# Shaping a helical minibinder against the MTH538 TIR-like domain

The starting design is a 75-residue minibinder, two helices joined by a loop, with no reliably predicted way of sitting on its target, the MTH538 TIR-like domain. All structures and binding effects described here come from computation, and none has been measured in a laboratory.

Target sequence: MARRVFFSFHYQQDLWRVNVVRNSGLIEGVAAAGFHDTSLWEETKRQGDDAVIRLIDNGLKGTSVTVVLIGEQTASRRYVTYEIDKSAAEGNGLLGIYIHNIKDRSGKLGTLGPIPAALSKRGAPIYTWEYGQLGRWVEAAYQAAHPHG

Starting binder: QELEEQIEELIDEFVEQLEELFEDFDEDMIELFEKHDMKSEAFKIKYNELMDEFIEKKLELLEDFLKRFEKILAQ

Predicted structure:
Amino acid sequence: MARRVFFSFHYQQDLWRVNVVRNSGLIEGVAAAGFHDTSLWEETKRQGDDAVIRLIDNGLKGTSVTVVLIGEQTASRRYVTYEIDKSAAEGNGLLGIYIHNIKDRSGKLGTLGPIPAALSKRGAPIYTWEYGQLGRWVEAAYQAAHPHG
Amino acid sequence: QELEEQIEELIDEFVEQLEELFEDFDEDMIELFEKHDMKSEAFKIKYNELMDEFIEKKLELLEDFLKRFEKILAQ
């Protein structure tokens, strides 16, 4: 059964890399659920917290695992802590994946970035991106959060 | 209160549009994986085309959403 996943990432820097990850999930039985590019909203800087929080809450509906894609600026995103804390409160599995080793459209690698503190303090597993592993990592996070199914 | 309802409706519409865009993109990507060897030049060319199209369509939806959101807030 495909797990429905919320992806947390930095839109401006990492959109191409995020889609590489998401596309690999299509063949590994990982369903990217809903819209969850809430970092798109952060670029506007025009709306208050309420609008962004509603988008995040809506995007988390029906998901069971949250994957934080760790690029150079992911940990500095204004709402990354809310996304992680809300995911945990909803019972989602949590994991982080470094994505700096994924080339962007121009063939350029990313820069290693820090793990968001909300993720590390919860002891979430952290991986470095590796093709073919996403399904296994997502399932492990799901099982850790849902021990009785 | 009335502004809140307009915002909620706009967000719902935006989410539906994005979900449809994702569904269409995912169908195209699955077809690409089925038709071509991942190492082939044909795969690489088509993959980049689908990615470019998807990113462009997503940016268009976001731009439209932001314009409509600002219009509601300016009432």

Each trial alters the incumbent, meaning the best design so far, and is compared with it. Target residues are always labelled as such, and all others belong to the binder.

## Helix 2 and the connecting loop

Trial 1 makes L62->H in helix 2, and predicted affinity increases sharply. The binder now has a defined position, with H62 lying against target L40 and W41 and hydrogen bonding to the tryptophan. Histidine offers a flat ring and polar nitrogens that leucine lacks, which may help specify one orientation. This design becomes the incumbent.

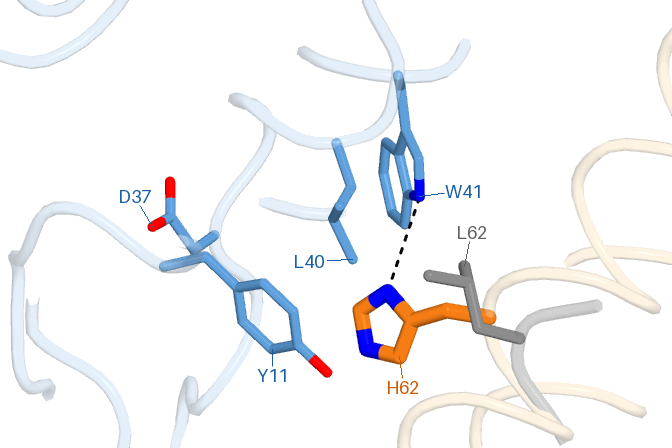
L62->H beside target Y11, D37, L40 and W41, with the old side chain gray, the new one orange and target residues blue. Only one of the repeated predictions is pictured each time, with dashes for its possible hydrogen bonds; some don't hold up in repeat predictions, and the text doesn't count them.

Trial 2, M38->R in the loop, leaves predicted affinity about the same. Both side chains rest against target Y131, so arginine's long stem can apparently stand in for methionine. M38 stays.

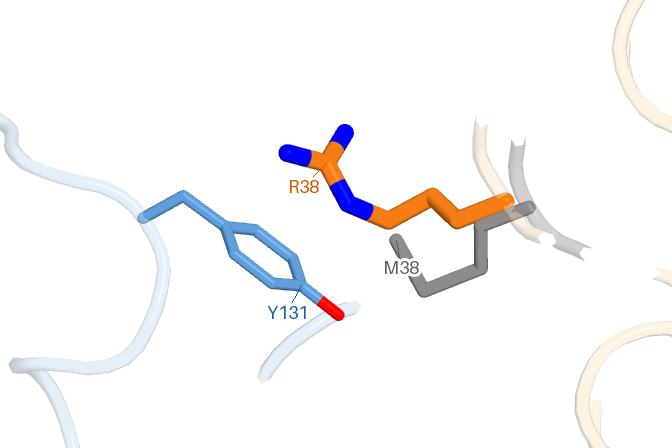
M38->R next to target Y131.

## The contact faces of both helices

Trial 3 combines E8->N, I11->V and M29->T in helix 1 and is computed to be strongly unfavorable. In the incumbent, E8 forms a salt bridge with target R54, I11 meets target A51 and R54, and M29 covers target N23 and L26. The variant cannot be placed reliably. Removing a charge while shortening all three side chains plausibly costs too much contact, though no single change can be blamed.

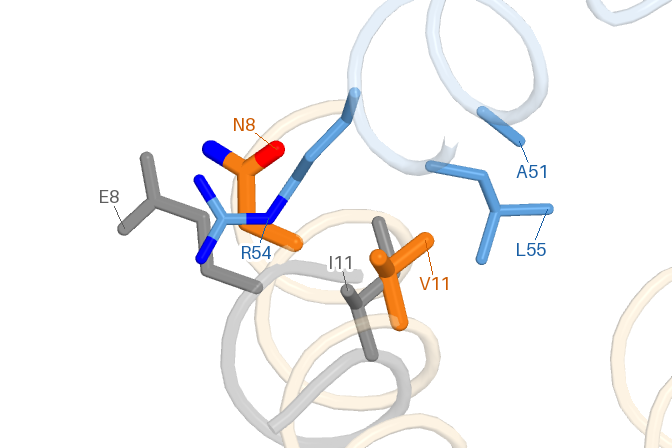
I11->V and E8->N with target A51, R54 and L55.

Trial 4 pairs F22->A with L66->Y and is predicted to weaken binding greatly. Beforehand, F22 sits against target R22 and F35, and L66 against target W41. Afterward, there is no dependable docking arrangement. Alanine removes a large nonpolar surface and tyrosine may crowd the tryptophan, so either could be responsible.

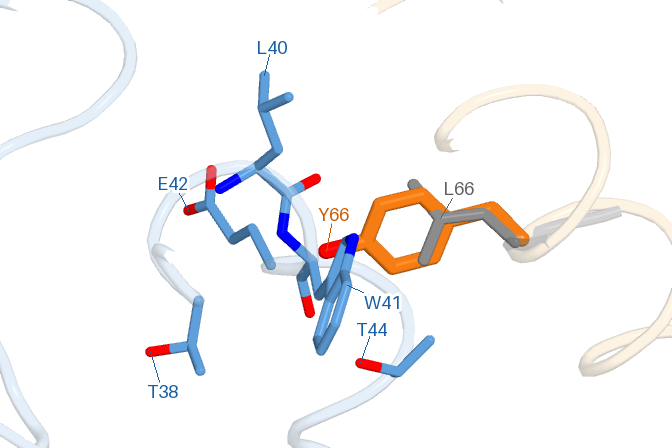
L66->Y, with the variant laid onto the earlier design's pose, near target T38, L40, W41, E42 and T44.

With D26->F, Y47->Q and F65->K, trial 5 is expected to give a much weaker binder. The incumbent uses D26 for a salt bridge to target R22, Y47 for a hydrogen bond to target N23, and F65 to cover target W41. Each replacement alters the chemistry its partner sees, and together they leave the binder's position unresolved.

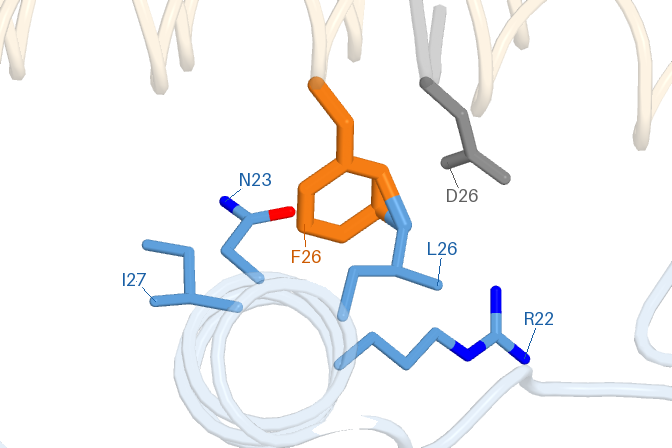
D26->F among target R22, N23, L26 and I27.

## The middle of helix 2

Trial 6, L59->M, is computed to be roughly neutral. Leucine lies against target Y11, whereas methionine only grazes it, and F69 picks up contact with target W41. These shifts may offset each other. The incumbent keeps L59.

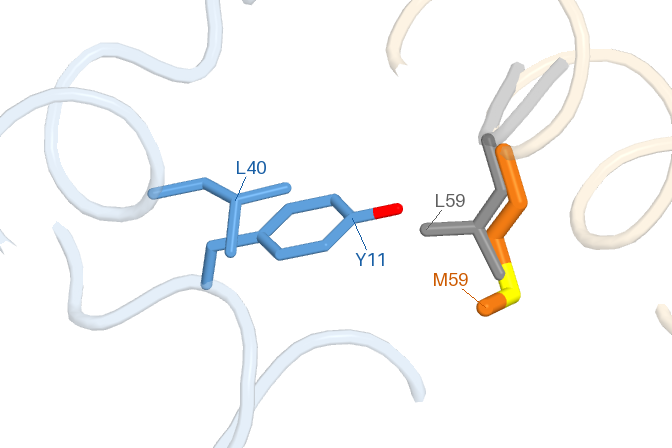
L59->M beside target Y11 and L40.

Trial 7 makes M51->S and H62->V, and predicted affinity decreases. S51 still touches target W16 but trades methionine's packing against target N19 for a hydrogen bond. V62 keeps target L40 while losing both packing and hydrogen bonding to target W41. Elsewhere, L18 gains contact with target F35, and D52 stops packing against target R105. The result fits a useful role for H62, although the smaller residue at 51 could contribute too.

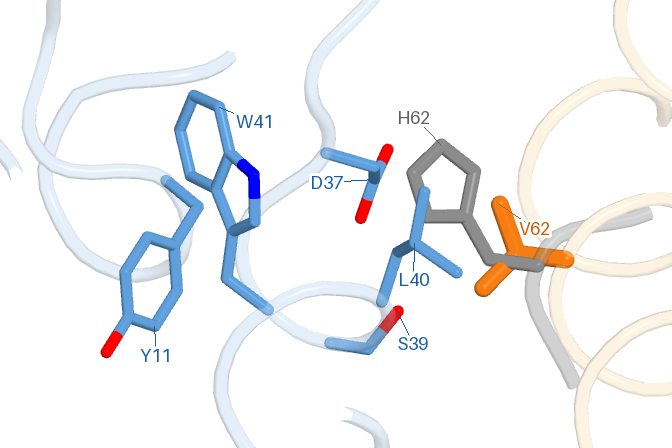
H62->V with target Y11, D37, S39, L40 and W41.

Trial 8, L59->I, has essentially no effect on predicted binding. Like methionine, isoleucine only brushes target Y11, which suggests that close contact with this ring is worth little. L59 is retained.

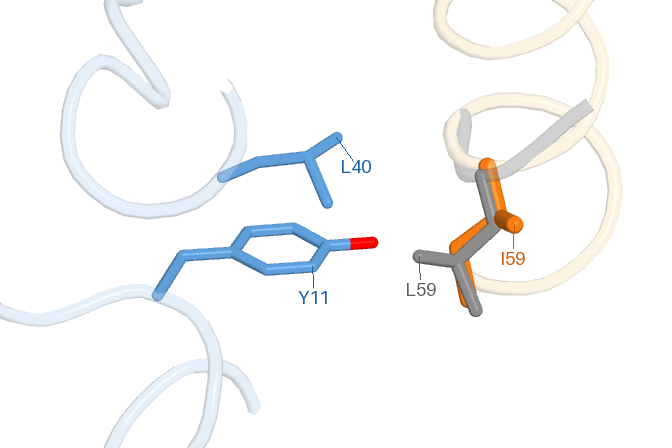
L59->I near target Y11 and L40.

Trial 9, M51->P, is computed to be highly unfavorable. M51 nestles against target W16 and N19, while the proline variant has no settled placement. Proline lacks the backbone NH needed for helical hydrogen bonding, so it probably distorts helix 2. The design carrying serine here still docks, which points to a problem beyond lost bulk.

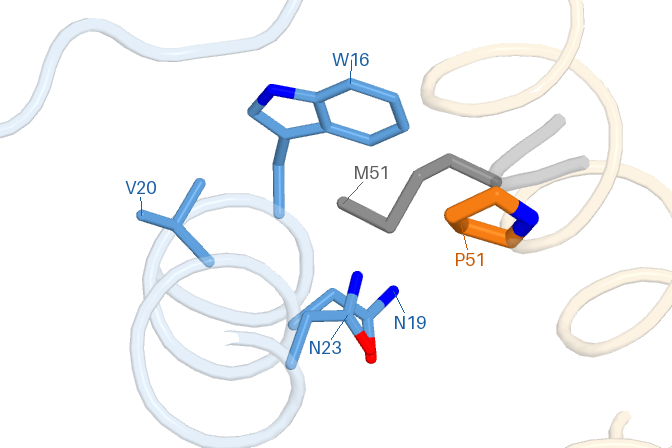
M51->P facing target W16, N19, V20 and N23.

Trial 10 introduces I7->E and K58->Y and is predicted to strengthen binding. On helix 1, I7 hardly reaches target R54, but E7 forms a salt bridge with it. K58 contacts target Y11 and F35 and hydrogen bonds to the latter's backbone, whereas Y58 lies against target Y11 and L15. L18 also gains contact with target H36. Charge pairing and an aromatic ring in largely nonpolar surroundings are both plausible benefits, and the two changes join H62 in the new incumbent.

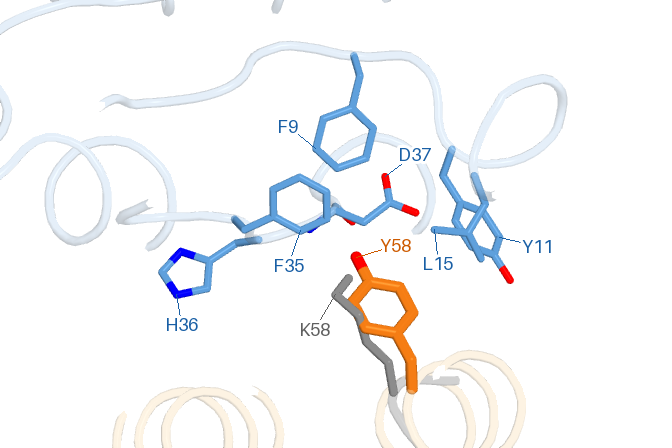
K58->Y among target F9, Y11, L15, F35, H36 and D37.

## The target patches around R22 and W41

In trial 11, D26->N and F69->Y make predicted affinity decrease steeply. N26 still touches target L26, but the salt bridge to target R22 becomes a hydrogen bond, and M29 loses contact with target L26. Y69 meets target W41 and A51 just as phenylalanine does. The lost charge is an obvious suspect, though burying a new hydroxyl at 69 could also be costly.

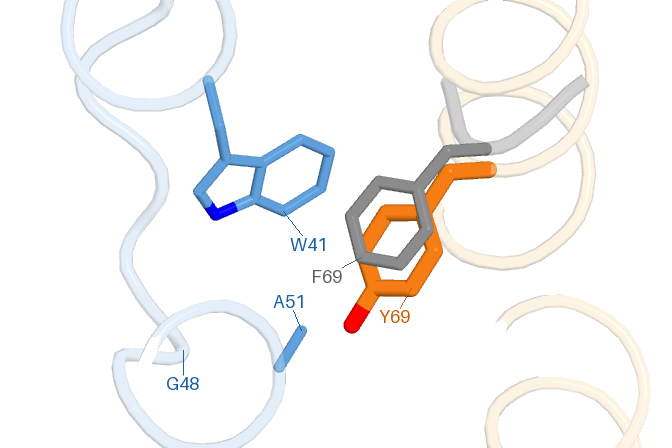
F69->Y beside target W41, G48 and A51.

Trial 12, with M29->Q and L59->Y, is expected to yield a far weaker binder. Position 29 still meets target N23 and L26, and position 59 still meets target Y11, so the contacts do not explain the drop. Added polarity at 29 and added bulk at 59 are both possible causes.

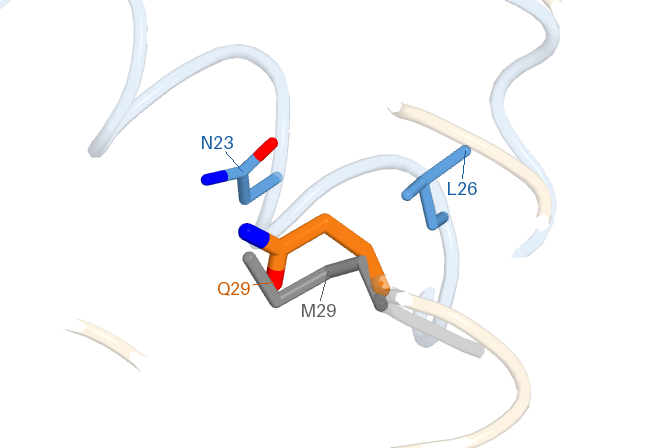
M29->Q next to target N23 and L26.

Trial 13 tests E7->D with L73->F, and predicted affinity is about unchanged. The shorter D7 loses the salt bridge to target R54, while F73 settles against target Q47, which leucine only skims. E8 gains packing with target R54, and L66 with target T44. Either these gains compensate or the E7 bridge matters little. Neither change is kept.

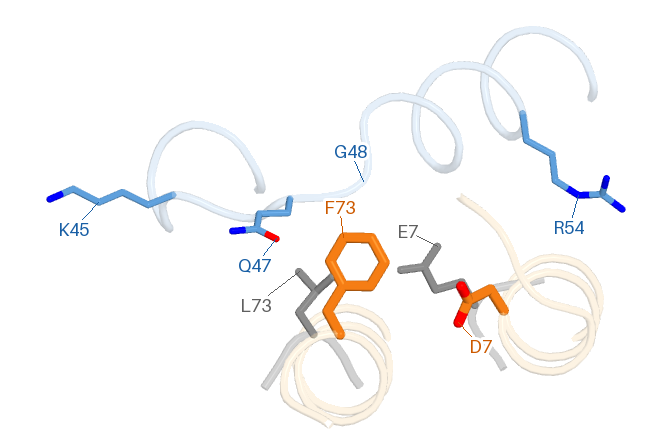
L73->F and E7->D with target K45, Q47, G48 and R54.

Trial 14 makes D26->I alone and is predicted to weaken binding severely. Aspartate pairs with target R22 and touches target L26, but with isoleucine the binder has no trustworthy position. This isolates the importance of D26. Since the designs with phenylalanine or asparagine here also fare badly, its negative charge is the likely requirement.

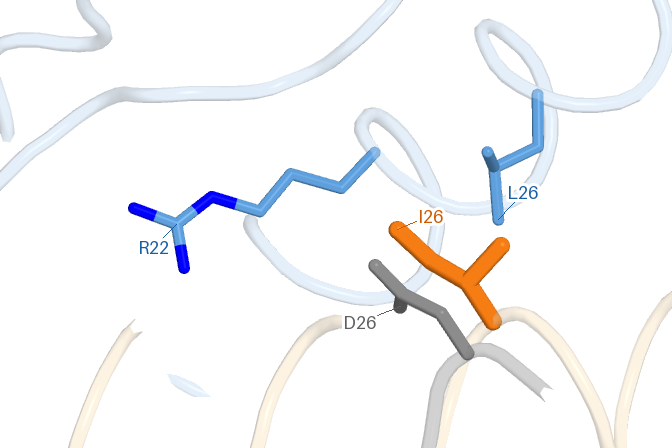
D26->I facing target R22 and L26.

Trial 15 brings together V15->I, M29->I and E70->K and is computed to be favorable. I15 fits against target L55 and N58, which valine scarcely reaches. I29 preserves methionine's contacts with target N23 and L26. E70 has no consistent partner, whereas K70 lies along target E43 and forms a salt bridge with it. L59 also gains target Q12, while I30 loses target L26. Fuller packing and a complementary charge could both help, and all three changes pass into the incumbent.

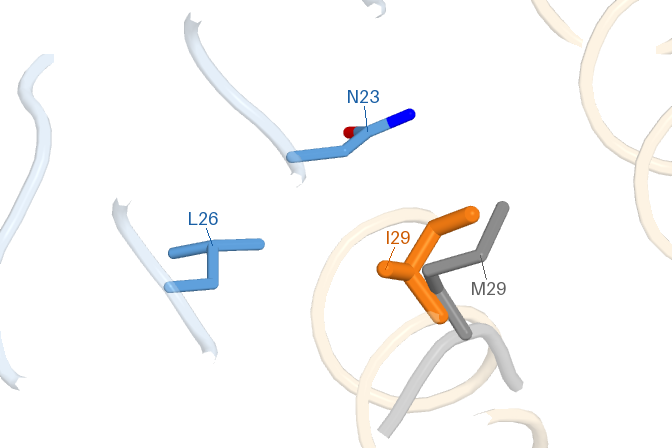
M29->I beside target N23 and L26.

## The target surface around Q12 and W16

Trial 16 combines N48->D and L59->F, and predicted affinity decreases. N48 touches target W16 and R105, but D48 keeps only the tryptophan, despite a charge that might seem suited to arginine. F59 contacts target Y11 in place of leucine's partners, target Q12 and L15. Y58 also gains target Y11 and loses packing with target D37. The larger ring may disturb the local fit, but its effect cannot be separated from that of D48. The incumbent stands.

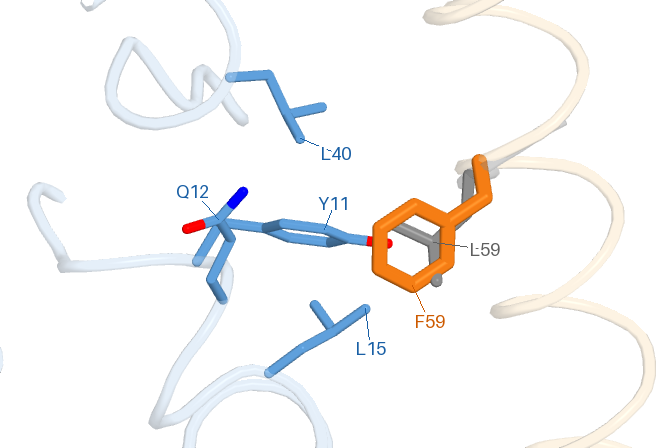
L59->F among target Y11, Q12, L15 and L40.

## What this target wants from a binder

The best design overall comes from trial 15 and carries I7->E, V15->I, M29->I, K58->Y, L62->H and E70->K. Its interface is confidently modelled, and it is expected to be a much stronger binder than the start.

Final sequence: QELEEQEEELIDEFIEQLEELFEDFDEDIIELFEKHDMKSEAFKIKYNELMDEFIEKYLELHEDFLKRFKKILAQ

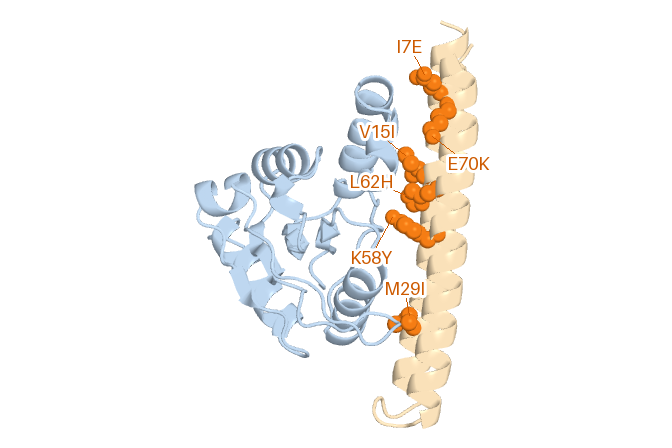
The whole final complex, with the target pale blue, the binder pale orange and side chains that differ from the start as orange spheres.

The predictions most clearly favor histidine at 62, beside target L40, and aspartate at 26, paired with target R22. Each is supported by a change made alone. The hydrogen bond from H62 to target W41 is absent in the final model, so it may not be the whole reason histidine helps.

The favored interface also has a long nonpolar face, though the evidence for individual residues is less direct. On helix 1, I11 and I15 cover target A51 and L55, F22 meets target F35, and I29 meets target L26. On helix 2, M51 lies against target W16, Y58 against target L15 and F35, and F65, L66 and F69 surround target W41. Complementary charges accompany this packing: D12 with target R54, D52 with target R105, and K70 with target E43.

The predictions tolerate arginine at 38 and methionine or isoleucine at 59. They argue against removing the charge at 26 or putting proline at 51. More tentatively, because these changes come in combinations, they disfavor aromatic residues at 59, polar residues at 29 and trimming the large side chains that face the target.